# Tuning a minibinder against an RNase H family protein

The target is an RNase H family protein from Lactobacillus delbrueckii.

Target sequence: MEMTAFLESLKKLEQLGLTQQTLLFVLNSQYVIKSVSDTKDGPAWMKSWKKRDWKTANGKPVANQELWQDIDRELDKFDSSKLKFAWLRSTVSDAGSDFVDSLLIKRMDE

Starting minibinder sequence: SDDEEYAKSVLNILKKTKEKNVVVIRRIPLKDYAEVAALVKKALKKLAKNFKFIPALRFPAKDSKYVFAVFIFEFPN

Predicted starting complex, target first:
Amino acid sequence: MEMTAFLESLKKLEQLGLTQQTLLFVLNSQYVIKSVSDTKDGPAWMKSWKKRDWKTANGKPVANQELWQDIDRELDKFDSSKLKFAWLRSTVSDAGSDFVDSLLIKRMDE
Amino acid sequence: SDDEEYAKSVLNILKKTKEKNVVVIRRIPLKDYAEVAALVKKALKKLAKNFKFIPALRFPAKDSKYVFAVFIFEFPN
Repeated sequence: MEMTAFLESLKKLEQLGLTQQTLLFVLNSQYVIKSVSDTKDGPAWMKSWKKRDWKTANGKPVANQELWQDIDRELDKFDSSKLKFAWLRSTVSDAGSDFVDSLLIKRMDE
Repeated sequence: SDDEEYAKSVLNILKKTKEKNVVVIRRIPLKDYAEVAALVKKALKKLAKNFKFIPALRFPAKDSKYVFAVFIFEFPN
């Protein structure tokens, strides 16, 4: 799940000593971005979840609550004002190597 | 193709960003992960001569055909 990859990236960034640096995350999922960052569509959803004790407006537990709580704890180690997000949907392809070949071909033509 | 457009988009981001640290998370077919990771490392090393990257984290999901790869680029100032 991309949530798990995001959590592991935060742990790795801490291990690398980069928690206070400006970090640009290019993520596949708008769900993760909207959950953890303020966007033009509103404040980070996690802000509301924390205020509601990890409940939705219907009073049910937020989906993946434990994983989001882990992400929240890791994010506390970072300077949230320096975290930046861009959405780029990852394609699913039988030709995963075509992605890399395209990068390589483009560089060789320059 | 979709892969070519993704590559162009990533290259554009890497060329335009002033940020020293960029984290890219990409969904990759599990059976292709090692090959894709090696090729991405080779290609992006040519683009940013003084960057450091760490190949992706693998998530063991027994019934998943995909893994999310994590790439961390550290560009010089």

All structures and binding effects described here are computed predictions, not laboratory measurements.

## The binder's second strand and first helix

Should we expect F59T to leave binding intact, or alter it?

Result: Predicted binding stays intact, and the starting design remains the parent, the best design so far. On the binder's second strand, Phe59 rests against Ala5 and Glu8 of a target helix. The smaller threonine reaches only Ala5, while binder Leu57 picks up target Lys12. The aromatic ring seems dispensable here.

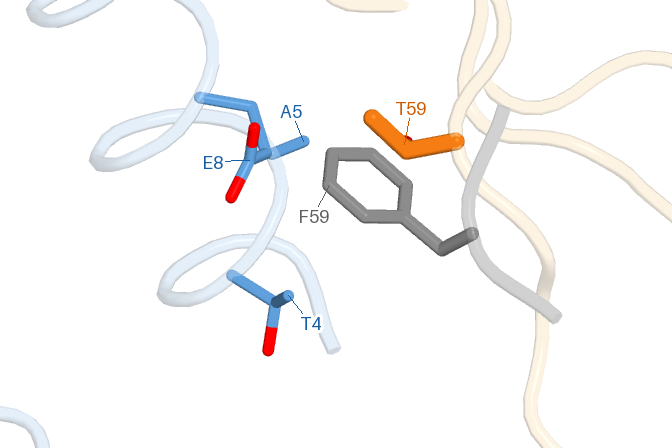
F59T beside target Thr4, Ala5 and Glu8, with the old side chain in gray, the new one in orange and target residues in blue. Here and below, any dashes link polar atoms that lie close in one sampled model; the text follows the consensus of the predictions, so the two can differ.

Does A7P improve or worsen binding?

Result: Neither; it looks neutral in the model and is not kept. Ala7, in the binder's first helix, has no steady target contact, and proline only grazes target Leu88. The pose shifts: binder Val10 and Arg26 replace Tyr6 and Ser9 against Leu88, and binder Leu57 meets target Lys12. These exchanges may simply cancel.

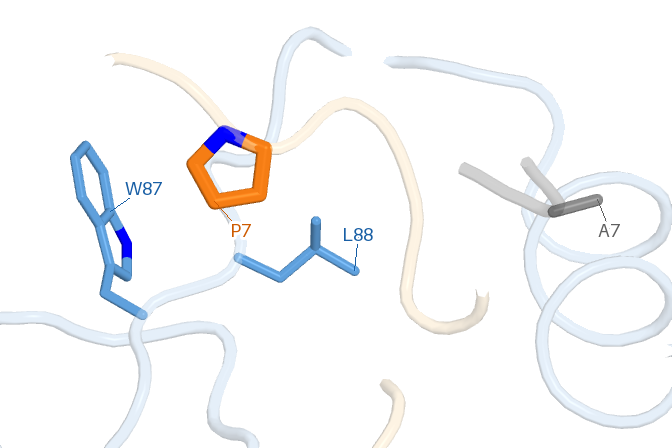
A7P near target Trp87 and Leu88, with the old binder laid onto the new pose.

Is binding gained or reduced with V10K?

Result: Neither; predicted binding is about the same, and the parent stays. Binder Val10 hardly reaches target Leu88, whereas the longer lysine lies against it. In a shifted pose, the binder gains packing with target Phe99 and hydrogen bonds to Arg107 and Asn28. Meanwhile, binder Asp2, Ser9 and Ile13 leave target Thr91, Leu88 and Val26, respectively, in what looks like an even trade.

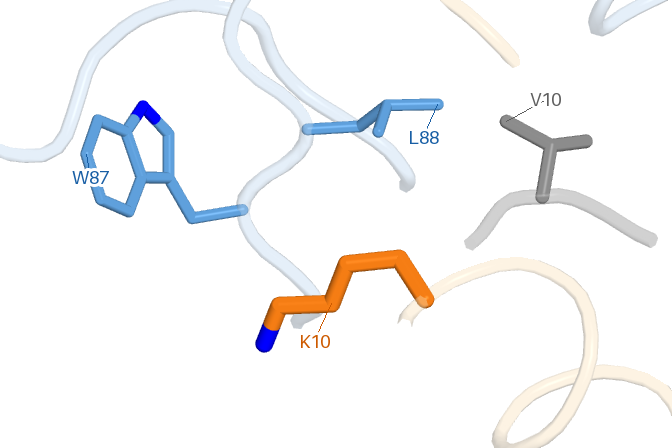
V10K near target Trp87 and Leu88, with the old binder superimposed on the new pose.

## Around the rim of the interface

Claim: the I54L variant and the parent bind about equally. True or false?

Result: True, as modelled, so Ile54 stays. This second-strand binder residue touches target Lys12 and Leu16. Leucine, equal in size but branched differently, keeps only Lys12, which suggests that the Leu16 contact contributes little.

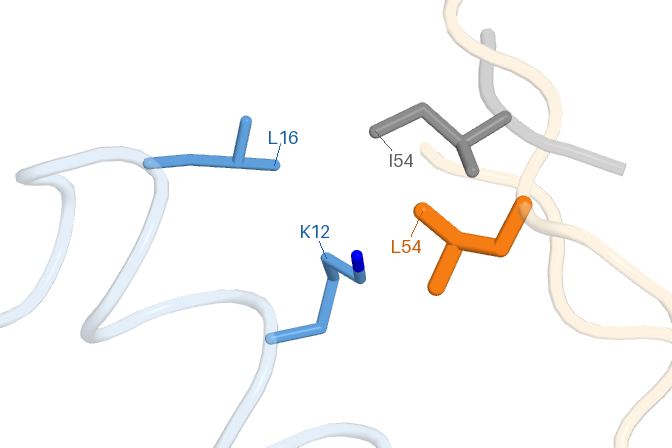
I54L beside target Lys12 and Leu16.

Which binds more strongly, the R26K variant or the parent?

Result: Neither; the predictions look equivalent, and arginine is retained. Arg26, on the binder's first strand, brushes target Ser90 and Thr91, while lysine brushes only Ser90. Elsewhere, binder Asn21 gains a hydrogen bond to the target's Thr22 backbone, and binder Leu57 meets target Lys12. One long, positive side chain apparently substitutes for another.

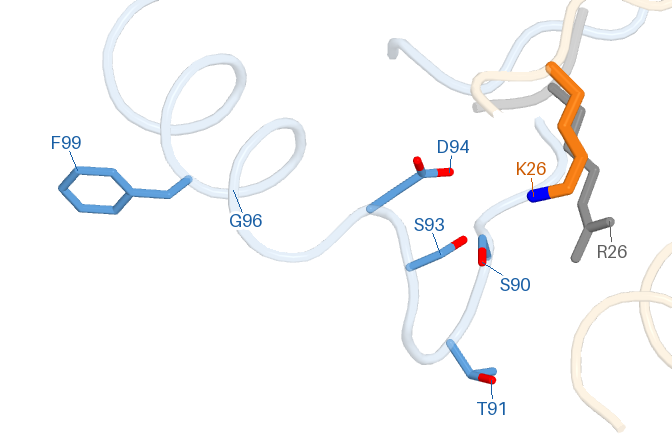
R26K with nearby target residues including Ser90, Thr91, Ser93 and Asp94.

If E19A were made, would binding suffer?

Result: No, it is expected to hold steady, and the parent is unchanged. Glu19, in a binder loop, lies against target Leu24 and forms a salt bridge with Lys84. Alanine gives these up and touches target Thr22. Among other rearrangements, binder Ile13 and Thr17 take up Leu24 and Lys84, respectively, perhaps making up for the lost charge pair.

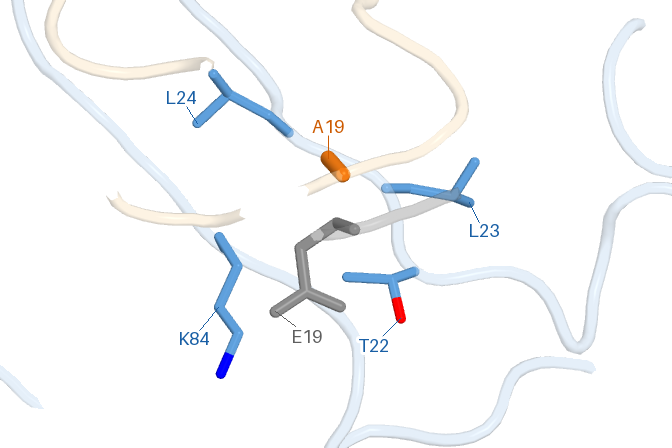
E19A among target Thr22, Leu23, Leu24 and Lys84.

Should we expect K62E to preserve binding, or alter it?

Result: It alters predicted binding for the better, and this variant becomes the parent. Binder Lys62 sits in a loop with no steady target contact. Glutamate just grazes target Met1, and binder Ile72 loses its contact with target Lys12. A negative charge may suit the positive amino terminus of the target chain, but the contacts alone do not explain the gain.

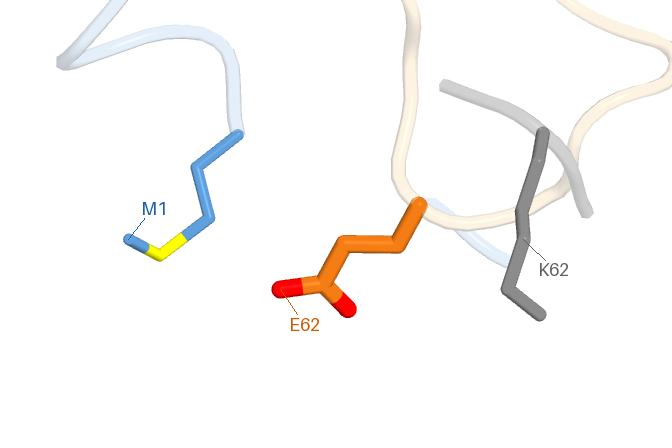
K62E near target Met1, with the old binder laid onto the new pose.

## The paired strand and its surroundings

Can you tell whether V23L improves or worsens binding?

Result: It worsens predicted binding greatly and is dropped. Val23 lies where the binder's first strand pairs with a target strand. Its backbone hydrogen-bonds to target Leu24 and Val26, and its side chain nestles against Leu13 and Phe25. Leucine keeps all of this and also reaches target Ser9, but binder Ile72 loses target Leu13.

The likely lesson concerns shape. Valine branches close to the backbone, which suits a strand, and the longer leucine may crowd a space that is already full.

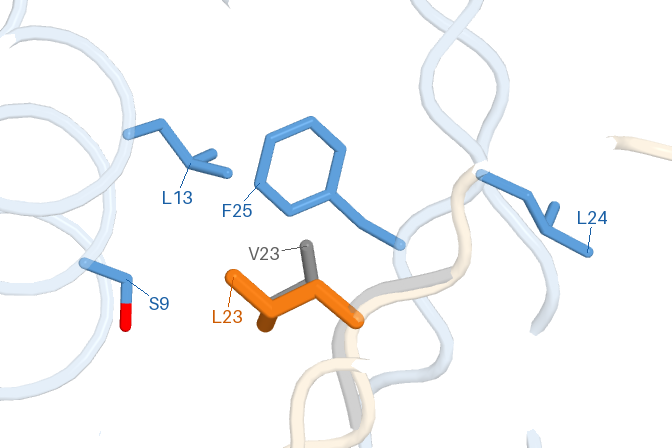
V23L among target Ser9, Leu13, Leu24 and Phe25.

Is binding gained or reduced with S9Q and F59V together?

Result: Gained, according to the prediction, and both changes pass into the new parent. In the binder's first helix, Gln9 lies against target Leu88 as serine did. On the second strand, Phe59 touches target Thr4 and Glu8 in the outgoing parent; valine keeps both and adds Ala5. Binder Ile54 lets go of target Leu16.

Glutamine generally favors helices more than serine does, and valine suits strands. Either could help, and this variant cannot separate them.

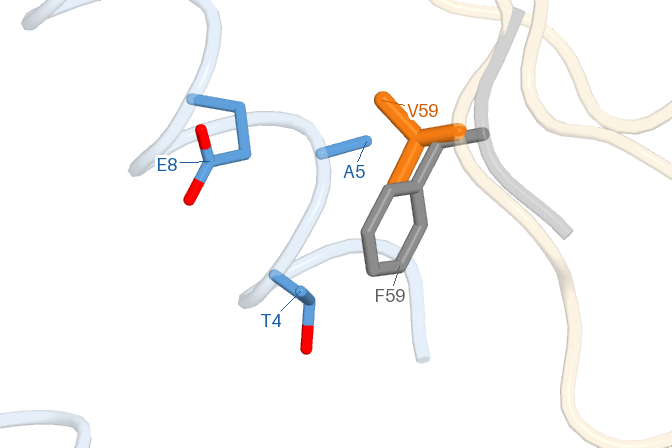
F59V beside target Thr4, Ala5 and Glu8.

Claim: a variant with N21I and L57F binds about as well as the parent. True or false?

Result: False; it is predicted to bind worse, and neither change is kept. Asn21, on the binder's first strand, hydrogen-bonds to the backbone of target Thr22. Isoleucine adds contacts with target Leu18 and Gln21, but its side chain cannot make that bond. Binder Phe57 touches target Glu8 and Lys12 just as leucine did, though neighbouring contacts along that helix reshuffle. The lost hydrogen bond is a plausible cause, but the pair leaves the question open.

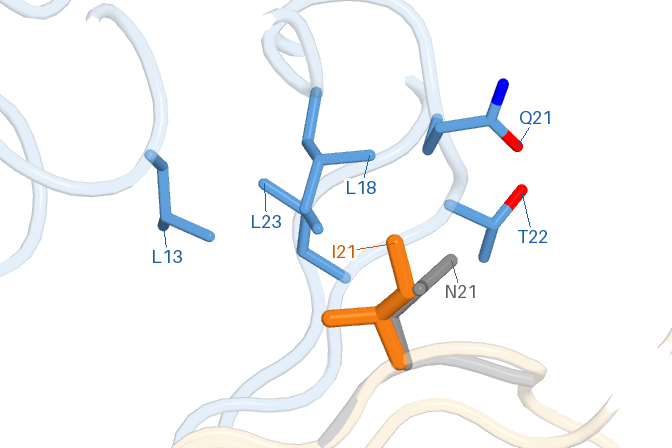
N21I among target Leu13, Leu18, Gln21, Thr22 and Leu23.

Rank N21Y against the parent: which binds more strongly?

Result: The parent does in the model, so Asn21 stays. Like isoleucine, tyrosine reaches target Leu18 and Gln21 and keeps the backbone pairing with Leu24, but forfeits the hydrogen bond to Thr22. The pose also shifts. Extra packing seems a poor exchange for a short polar side chain placed to meet the target's backbone.

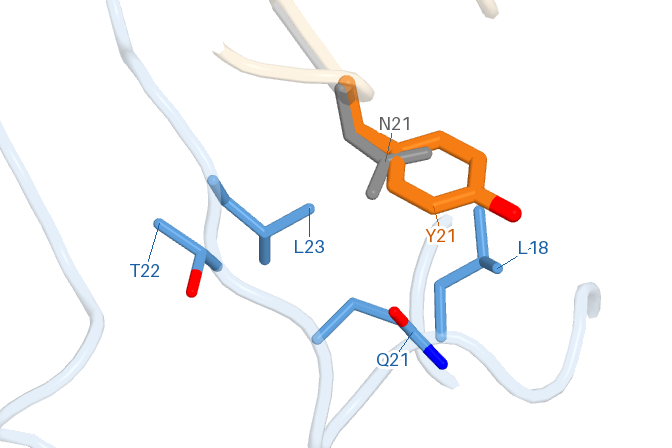
N21Y beside target Leu18, Gln21, Thr22 and Leu23.

Would binding suffer if R26T were made?

Result: Yes, predicted binding suffers, and the change is set aside. Binder Arg26 lightly touches target Ser90 and Thr91. Threonine instead hydrogen-bonds to target Asn28, as does the backbone of binder Arg27, while binder Leu57 loses target Lys12. Since lysine is tolerated here in an earlier parent, length or positive charge near target Asp94 may matter more than the new hydrogen bonds.

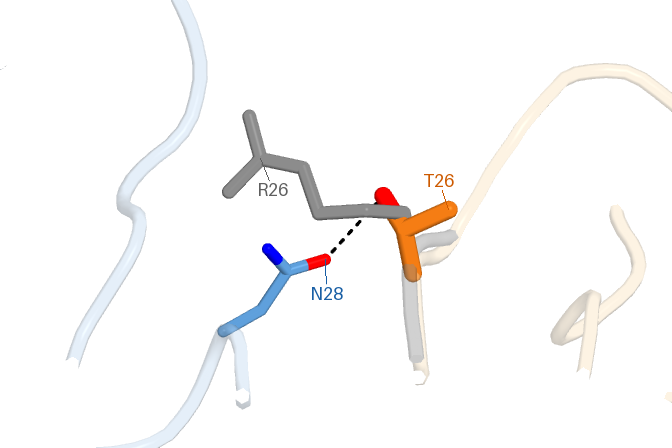
R26T beside target Asn28, with the old binder superimposed on the new pose.

Should we expect T17F with V22M to leave binding intact, or alter it?

Result: The pair alters modelled binding for the worse and is not kept. Thr17, in a binder loop, only skims target Leu24, whereas phenylalanine presses against it. On the binder's first strand, Val22 already touches Leu24, and methionine extends to target Val26 as well. Two larger side chains may crowd the same spot, or methionine may suit the strand less well, but neither change is tested alone.

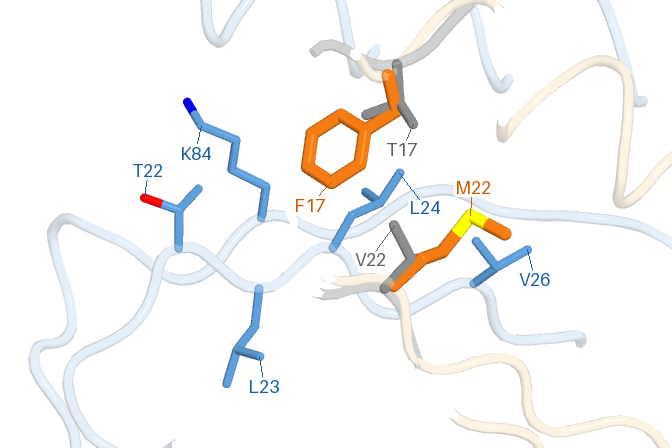
T17F and V22M near target Thr22, Leu24, Val26 and Lys84, with the old binder laid onto the new pose.

## The target's amino terminus and the binder's second helix

Do E62K and F68R together improve or worsen binding?

Result: They worsen it in the prediction, and the parent stands. Returning binder position 62 to lysine removes its light touch on target Met1. On the binder's third strand, Arg68 meets target Met1, Glu2 and Ala5 as phenylalanine did, and binder Leu57 loses target Lys12. Undoing the favorable K62E probably contributes, so the effect of arginine itself is uncertain.

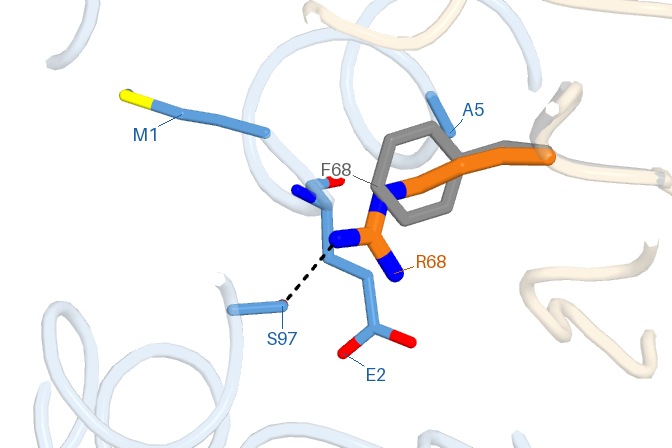
F68R beside target Met1, Glu2, Ala5 and Ser97.

Is binding gained or reduced with K45R?

Result: Neither; computed binding is essentially unchanged, and lysine stays. Position 45 lies in the binder's second helix, where neither side chain makes steady contact with the target. A swap that preserves charge away from the interface presumably has little to act on.

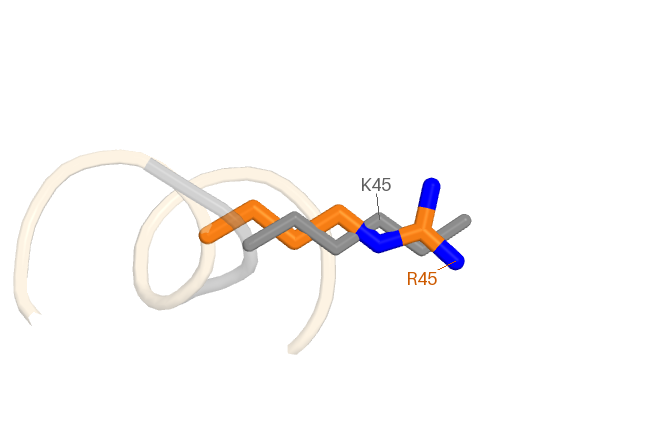
K45R on the binder, with no target residue close enough to be drawn.

## The binder's first and third strands

Claim: a variant with V23K and R27Y binds about as well as the parent. True or false?

Result: False; predicted binding is far worse, and both changes are dropped. In the parent, binder Val23 sits against target Leu13 and Phe25, while Arg27, farther along the strand, grazes target Ser93 and Asp94. The variant cannot be placed reliably on the target, so its contacts are unknown. Putting a charged lysine into a hydrophobic site that disfavors even leucine is a likely cause, although R27Y may contribute.

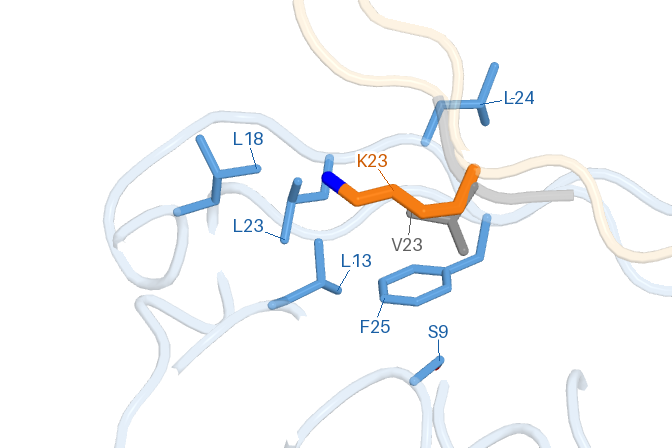
V23K near target Ser9, Leu13, Leu23 and Phe25, with the variant laid onto the parent's pose.

Rank F68Y against the parent: which binds more strongly?

Result: The variant appears stronger in the model and becomes the parent. Binder Tyr68 keeps the ring's contacts with target Met1, Glu2 and Ala5 and adds a hydrogen bond to the Glu2 backbone. Elsewhere, binder Asp2 settles against target Thr91 and hydrogen-bonds to the side chain and backbone of Ser93. Tyrosine's hydroxyl seems to add a polar anchor at no cost in packing, though the more distant contacts may also help.

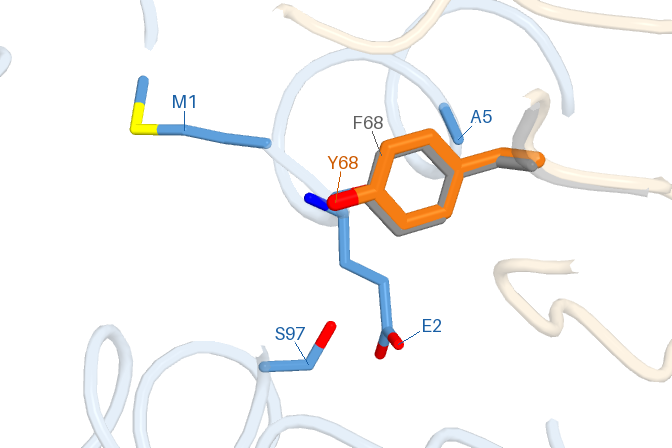
F68Y beside target Met1, Glu2, Ala5 and Ser97.

If N21I were made on its own, would binding suffer?

Result: Yes, it is predicted to suffer, and the parent is retained. Binder Ile21 again trades the hydrogen bond to target Thr22 for contact with Leu18 and Gln21. Binder Asp2 also loses its hold on target Thr91 and Ser93. N21I is therefore unfavorable even without L57F, which supports the inference that asparagine's hydrogen bond matters.

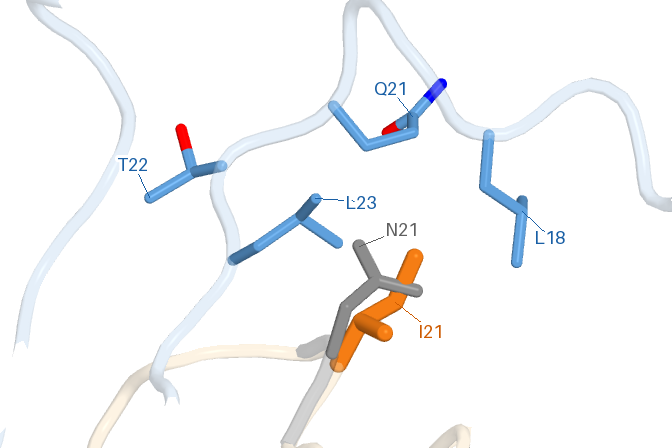
N21I near target Leu18, Gln21, Thr22 and Leu23, with the old binder laid onto the new pose.

## The whole interface

The best design is the F68Y variant, which also carries K62E, S9Q and F59V. It is predicted to bind far better than the starting design, and its interface is modelled with confidence.

Final sequence: SDDEEYAKQVLNILKKTKEKNVVVIRRIPLKDYAEVAALVKKALKKLAKNFKFIPALRVPAEDSKYVYAVFIFEFPN

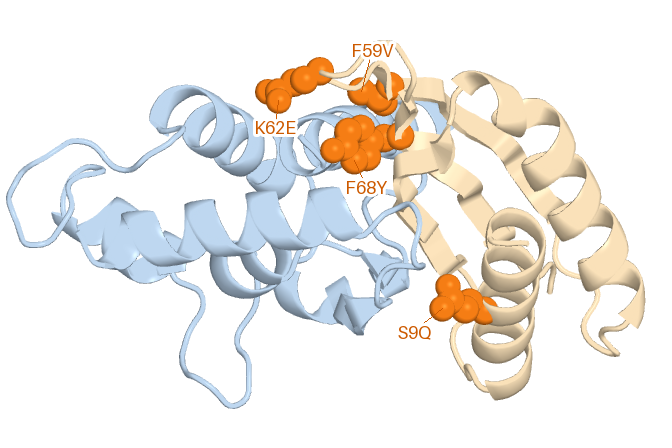
The final complex, with the target in pale blue, the binder in pale orange and the side chains that differ from the start as orange spheres.

The predictions favor a binder strand that pairs with the backbone of target Leu24 and Val26, with hydrophobic side chains at binder positions 22 to 25. Position 23 appears to need a compact valine against target Leu13 and Phe25. Position 21 does best with asparagine, which can bond to the target's Thr22 backbone. At position 26 a long, positive side chain is favored, and in the final model binder Arg26 and Arg27 both form salt bridges with target Asp94.

Near the target's amino terminus, the predictions prefer tyrosine at binder position 68, for its ring and hydroxyl, and glutamate over lysine at 62. Binder Gln9 against target Leu88 and binder Val59 against target Ala5 and Glu8 are favored as a pair. Binder positions 7, 10, 19, 45 and 54 tolerate the substitutions tried.

The predictions argue against extra length, and probably charge, at binder position 23, against isoleucine or tyrosine at 21, against shortening 26 to threonine, and against enlarging 17 and 22 together. Several of these changes add contacts yet lower predicted binding, so this target appears to reward close fit and well-placed polar groups more than added bulk.